# Substitutions in a minibinder against RaiA

The target is the ribosome-associated translation inhibitor RaiA from Anaerolineae: MDSADFPIEFNNEIDDVKKSENEFYTLAVNRLSKLSEGHNDISGAAVNFKKPAKEHQTSYISEVTIIVYMGSDHIAATEKGEQFQSTLDGALGAVERQVRERRKQQRNY

The starting design is an 89-residue minibinder: MKPIIVTREEYEKLILIVTEEYKEARRTGRYEVSPREARRYFGPRARKLRKVANFLLHKLRERGVEDDSEEIRRIIIEILEGQRNIRIV

Modelled complex:
């Protein structure tokens, strides 16, 4: 399923990412939609491709930050990498783990 | 990819409600429309429109938007028009 029932913002500062932007947006939508299946706790998300900070530019080409909005709070993860898709996958994985952990804490064992 | 469809009427309602909710949230620190509030505001569309409203509250908070209804309204419009997966009909 490649649709979501909440807004997904996509921001990109990297010219090299523009060619693949639709593919990366679709990947994020699919993963975030699957994360929300059967739940009603996600109200939105943001995906940000940013240029590396100047003093860190020697070993990676992008920073990807993903924010997931839950209730009055949010979850965020940032990954850095030399390949855009694997960096995006890493950031998505990190927020998925954090969302699942927060849901676990809310269940009251 | 299927967008979230928002009617013109719902769009105008989102602007009005989120503006007032943001002013209140600045006072209380709670940036969330509850499920009960959403039911009152949006009726049968509450599940989906609550998510859009809460997203807007988070974005307004992140920008630090002043307590000025005209500025809040303008920024809500900018955010909604910039969403790839929202279509206003």
């Amino acid at each position: 399923m490649d649709s979501a029932d909440f807004p997904i913002e996509f921001n990109n500062e990297i010219d090299d990412v523009k060619k693949s932007e639709n593919e990366f947006y679709t990947l994020a939508v699919n993963r975030l939609s699957k994360l929300s299946e059967g739940h009603n706790d996600i109200s939105g998300a943001a995906v940000n491709f940013k240029k590396p900070a100047k003093e860190h530019q020697t070993s990676y080409i992008s920073e990807v930050t993903i924010i997931v909005y839950m209730g009055s709070d949010h979850i965020a993860a940032t990954e850095k990498g030399e390949q855009f898709q694997s960096t995006l996958d890493g950031a998505l994985g990190a927020v998925e783990r954090q969302v699942r952990e927060r849901r676990k804490q809310q269940r009251n064992y | 990819m299927k967008p979230i469809i928002v009617t013109r009427e719902e769009y105008e309602k989102l602007i009005l409600i989120v503006t007032e909710e943001y002013k209140e949230a600045r006072r209380t620190g709670r940036y969330e429309v509850s499920p009960r509030e959403a039911r009152r505001y949006f009726g049968p569309r509450a599940r989906k429109l609550r998510k859009v409203a809460n997203f807007l509250l988070h974005k307004l908070r992140e920008r630090g938007v002043e307590d000025d209804s005209e500025e809040i309204r303008r920024i809500i419009i900018e955010i909604l028009e910039g969403q790839r997966n929202i279509r206003i009909v």

The site spans the target's N-terminal loop and adjoining strand (M1 to F10), a helix face (E21 to V29), the stretch from N40 to A45, and the strands and turn from I67 to D73. All structures and binding effects here are computed, not measured. Each step alters the parent sequence, the best design up to that point. Substituted residues always belong to the binder.

## Step 1: I4L and Y22F

I4, in strand 1, rests against target D5, F6 and P7, while Y22, in helix 1, has no steady contact. The variant shows poorer predicted binding. L4 adds target A4, but binder M1 loses target Y25. Leucine's different branching may shift the binder's N-terminus, though Y22F could also contribute.

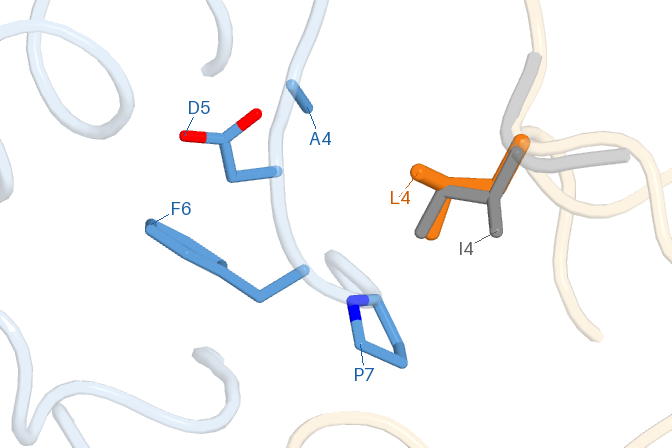
I4L beside target A4, D5, F6 and P7, with the old side chain gray, the new one orange and target residues blue. In every panel, a dashed line is a polar contact in that particular model; a bond that most other predictions lack is treated as absent in the text.

## Step 2: R47L and H58W

In helix 3, R47 hydrogen-bonds to target N40, and H58 meets target Y69, S72, D73 and the G71 backbone. With these substitutions, modelled binding weakens. W58 keeps those contacts and adds target H74, but L47 leaves N40, and binder K51 and R61 each lose a hydrogen bond. The lost polar contacts probably outweigh the added packing.

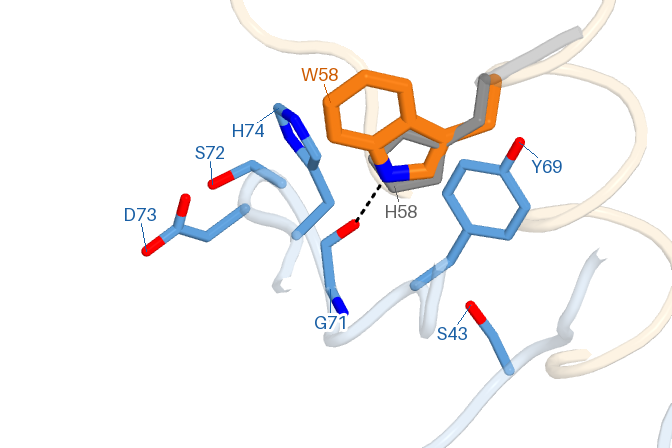
H58W near target Y69, G71, S72, D73 and H74.

## Step 3: K51E and F55M

In helix 3, K51 forms a salt bridge with target D5, hydrogen-bonds to N40 and touches F6 and S43. F55 lies against target P7 and Y69. Predicted recognition of the target is far poorer, and no reliable complex emerges. Glutamate may repel D5, while methionine gives up a flat face suited to proline and tyrosine rings.

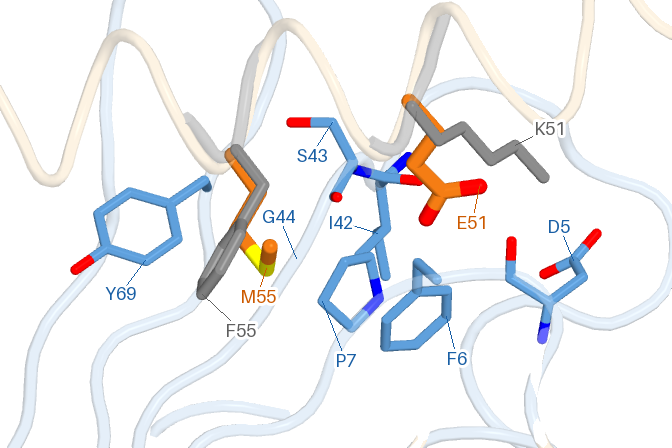
K51E and F55M, laid onto the parent's pose, near target D5, F6, P7, S43 and Y69.

## Step 4: Q83W and R84F

In the loop before strand 2, Q83 grazes target P7, I8 and E9. R84 leans on target F10 and Y25 and pairs with E21. Binding is expected to fall sharply relative to the parent sequence. The variant's placement is uncertain, but lost charge pairing and added bulk are both plausible causes.

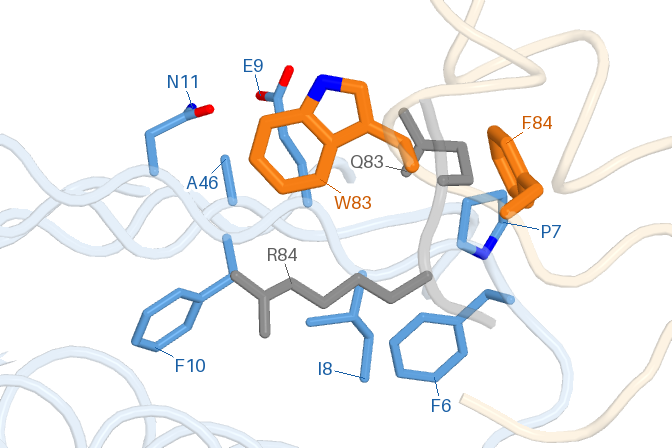
Q83W and R84F, laid onto the parent's pose, near target P7, I8, E9 and F10.

## Step 5: K51M and I86K

K51 pairs with target D5, and I86, in strand 2, sits against target P7. The variant shows much poorer computed binding. M51 touches only target S3 and S43, K86 moves to target F10, and binder R84 loses all three partners. Removing a charge from one site and burdening a nonpolar contact with another may displace this end of the binder.

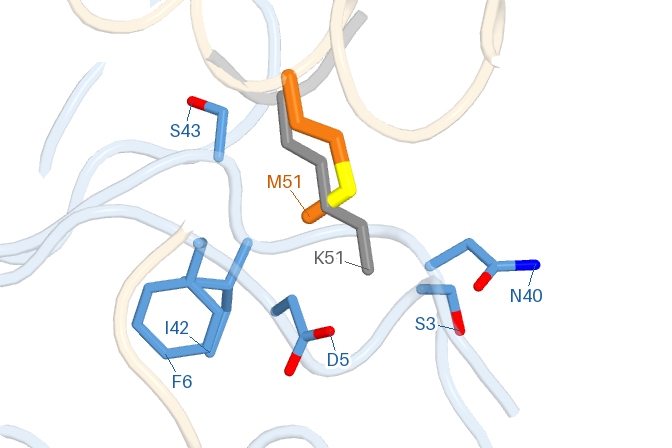
K51M near target S3, D5, F6, N40 and S43.

## Step 6: H58Y and R84I

H58 lies along the target's G71 turn, and R84 reaches target F10, E21 and Y25. With this pair, predicted binding weakens greatly, and the model finds no dependable arrangement. Isoleucine lacks arginine's reach and charge, and tyrosine may fit the turn less well than histidine.

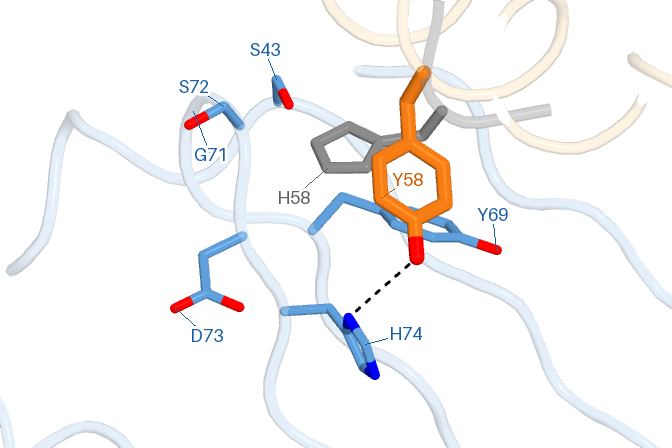
H58Y near target Y69, G71, S72, D73 and H74.

## Step 7: E32Q and V52F

Loop residue E32 touches target G71 and S72, and V52, in helix 3, touches target P7. Modelled recognition is far poorer. Q32 retains only G71. F52 still meets P7, but binder I4 and N85 lose it, suggesting that the large ring crowds its neighbours.

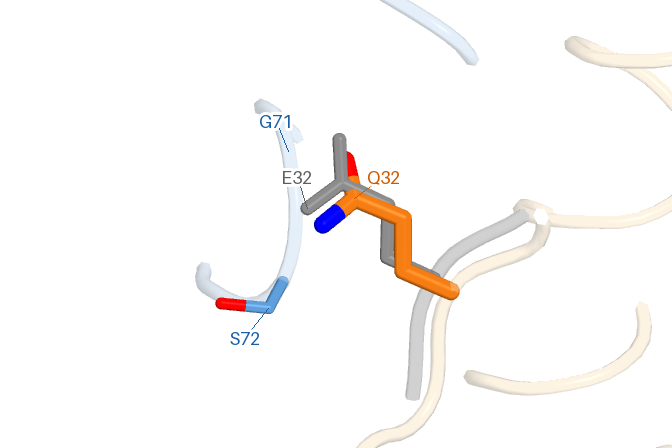
E32Q beside target G71 and S72.

## Step 8: K2Q and R50N

K2, near the binder's N-terminus, brushes target D2 and S3, while R50, in helix 3, brushes target N40. Binding is expected to stay about level, and the parent sequence is retained. Q2 still grazes S3, and N50 has no steady partner. Both positions appear peripheral.

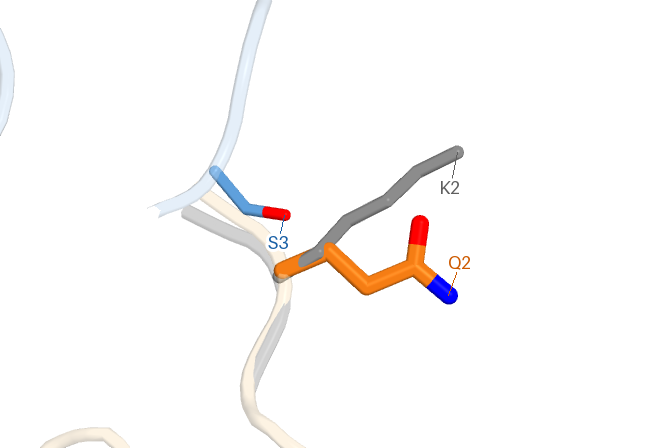
K2Q beside target S3.

## Step 9: E32D and E62L

E32 borders target G71 and S72, and E62, in helix 3, touches and hydrogen-bonds to target Y69. The variant shows far poorer predicted binding. The shorter D32 reaches only G71. L62 stays against Y69 but cannot accept a hydrogen bond from its hydroxyl, a likely part of the cost.

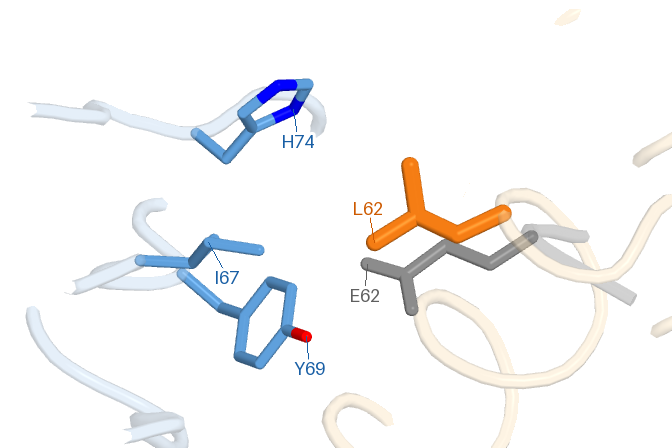
E62L near target I67, Y69 and H74.

## Step 10: R47V and K59I

R47 hydrogen-bonds to target N40. K59, also in helix 3, forms a salt bridge with target E9 and lies against Y69. With these substitutions, computed binding weakens sharply. I59 keeps only Y69, V47 scarcely reaches N40, and binder K51 loses its bond to N40. Short nonpolar side chains seem poor replacements at these polar sites.

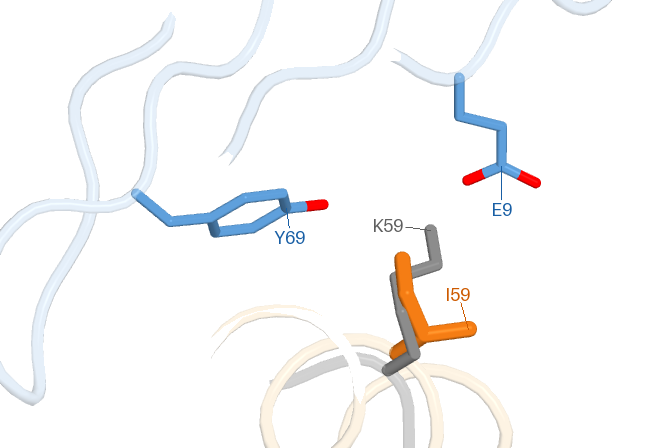
K59I beside target E9 and Y69.

## Step 11: I4Y and V52A

I4 and V52 both contact target P7, and I4 also meets D5 and F6. Predicted recognition is much poorer, with no trustworthy binding pose. Tyrosine may be too large, and alanine too small, for the packing around the proline.

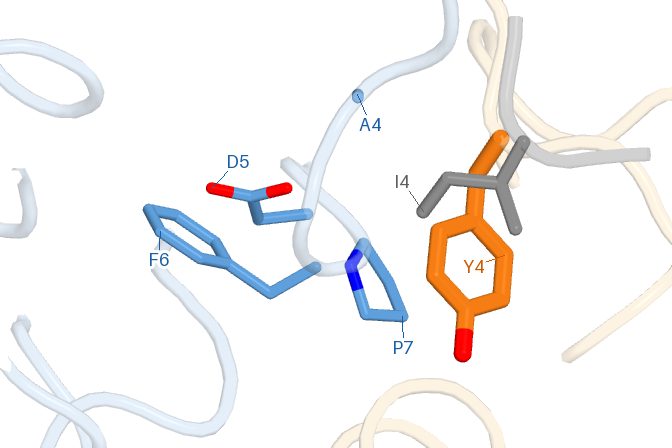
I4Y near target A4, D5, F6 and P7.

## Step 12: Y31W and I86V

Loop residue Y31 grazes target G71 and S72, and I86 rests on target P7. Binding is expected to increase, and this variant becomes the parent sequence. W31 and V86 keep much the same contacts, while binder R47 adds packing against target N40 and binder K59 gains a hydrogen bond to target Y69. The two conservative changes may let helix 3 settle better, though their shares cannot be separated.

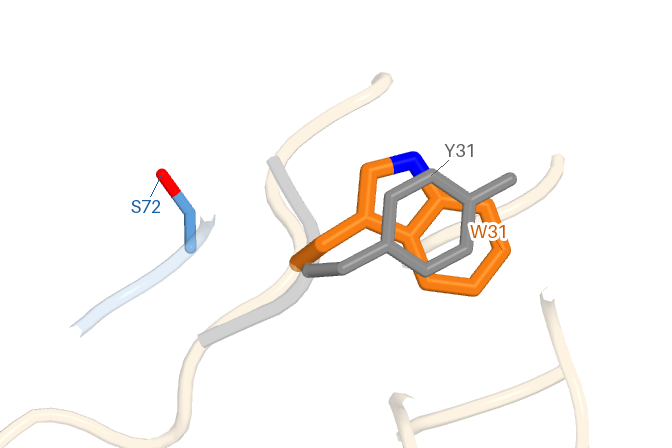
Y31W beside target S72.

## Step 13: K59I and E62Q

K59 and E62 both touch and hydrogen-bond to target Y69, and K59 pairs with target E9. The variant shows much poorer modelled binding. I59 keeps only its packing against Y69, and Q62 has no steady contact. As in step 10, the lost salt bridge is a likely contributor.

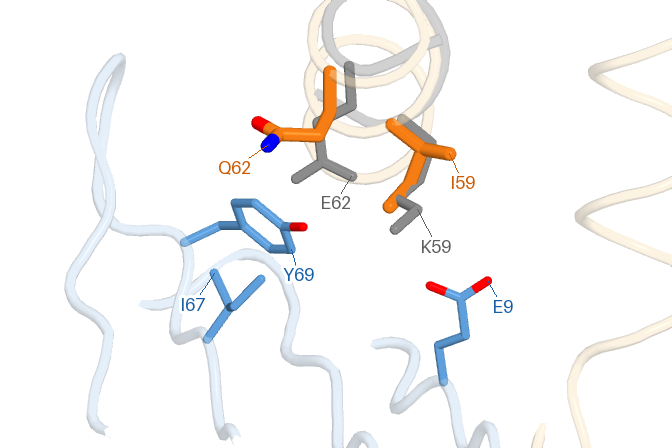
K59I and E62Q near target E9, I67 and Y69.

## Step 14: E32L and R84F

E32 now touches only target G71, while R84 engages target F10, Y25 and E21. With this pair, predicted binding weakens greatly. L32 keeps G71 and F84 keeps both aromatic partners, but the E21 salt bridge disappears, and binder R47 leaves target N40. Aromatic packing apparently does not make up for the polar losses.

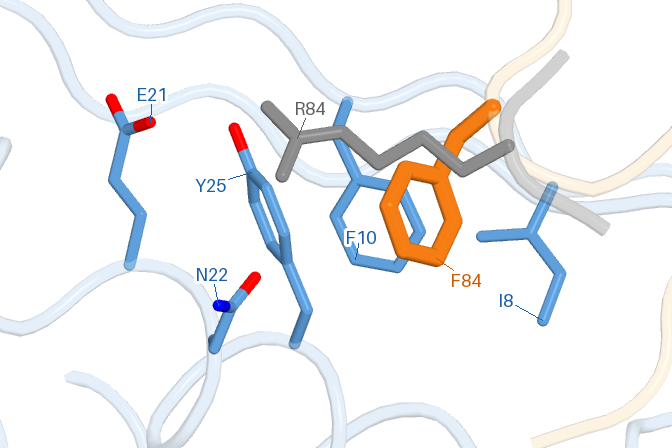
R84F near target I8, F10, E21, N22 and Y25.

## Step 15: I4V and K51R

I4 covers target D5, F6 and P7, and K51 meets target D5, F6 and S43. Computed recognition is far poorer. V4 touches only target A4 and F6. R51 bonds to the backbone of target H39 and I42 but gives up the D5 salt bridge, and binder R47 loses its bond to target N40. Side-chain shape seems to matter even when charge and polarity are preserved.

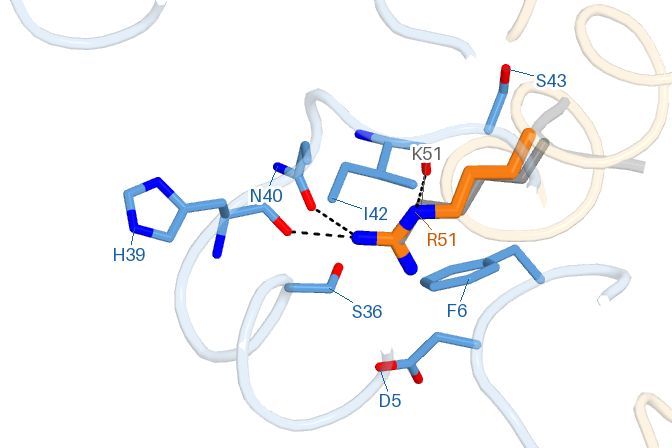
K51R near target D5, F6, H39, N40, I42 and S43.

## Step 16: D68E and I77E

Neither D68, in a loop, nor I77, in helix 4, steadily touches the target. Binding is expected to increase, and both substitutions enter the parent sequence. The glutamates make no steady contact either, and binder K59 loses its hydrogen bond to target Y69. The contacts do not explain the gain, which may arise within the binder's own fold.

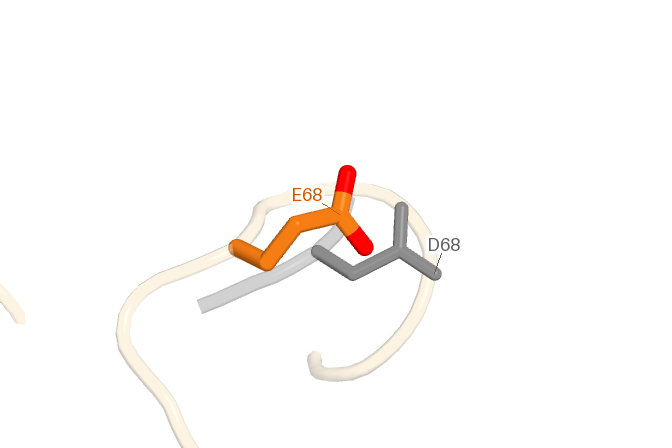
D68E, with no target residue close enough to be drawn.

## Step 17: R47F and K59G

R47 touches and hydrogen-bonds to target N40, and K59 engages target E9 and Y69. The variant shows far poorer predicted binding. F47 touches N40 without the hydrogen bond, and G59 loses both partners. Binder R63 picks up E9, evidently without restoring the interface. Glycine may also loosen helix 3.

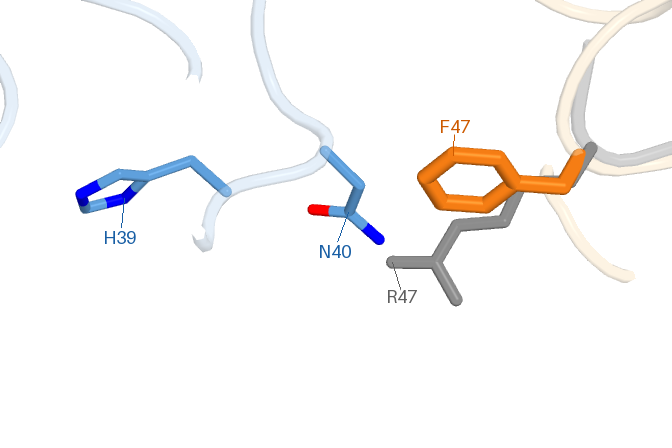
R47F beside target H39 and N40.

## What the target wants from a binder

The best design comes from step 16 and carries Y31W, D68E, I77E and I86V: MKPIIVTREEYEKLILIVTEEYKEARRTGRWEVSPREARRYFGPRARKLRKVANFLLHKLRERGVEDESEEIRRIIEEILEGQRNVRIV

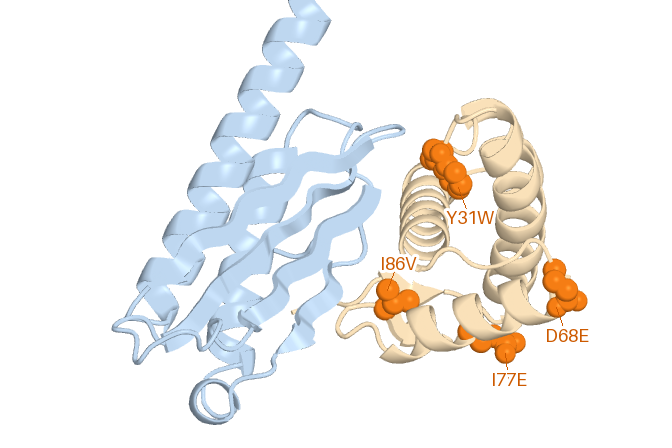
The final complex, with the target pale blue, the binder pale orange and side chains that differ from the start as orange spheres.

This design is predicted to bind better than the start, through a confidently modelled interface. Because substitutions come in pairs, each position's preference is an inference.

The predictions favor closely fitted nonpolar side chains around target P7: binder I4, V52, F55 and V86. Binder N85 supports this patch by hydrogen-bonding to the backbone of target F6 and I8. Around it, they favor long, positively charged side chains: R47 at target N40, K51 beside target D5, F6 and S43, K59 at target E9, and R84 across target E21, F10 and Y25.

At target Y69 and the following turn, the predictions favor binder H58, R61 and E62, which all supply hydrogen bonds, with W31 and E32 alongside. They disfavor exchanging charged or polar contacts for hydrophobic ones, reversing the charge at binder position 51, and reshaping binder positions 4 and 52. The favored changes are conservative ones at the interface's edge and substitutions away from the target.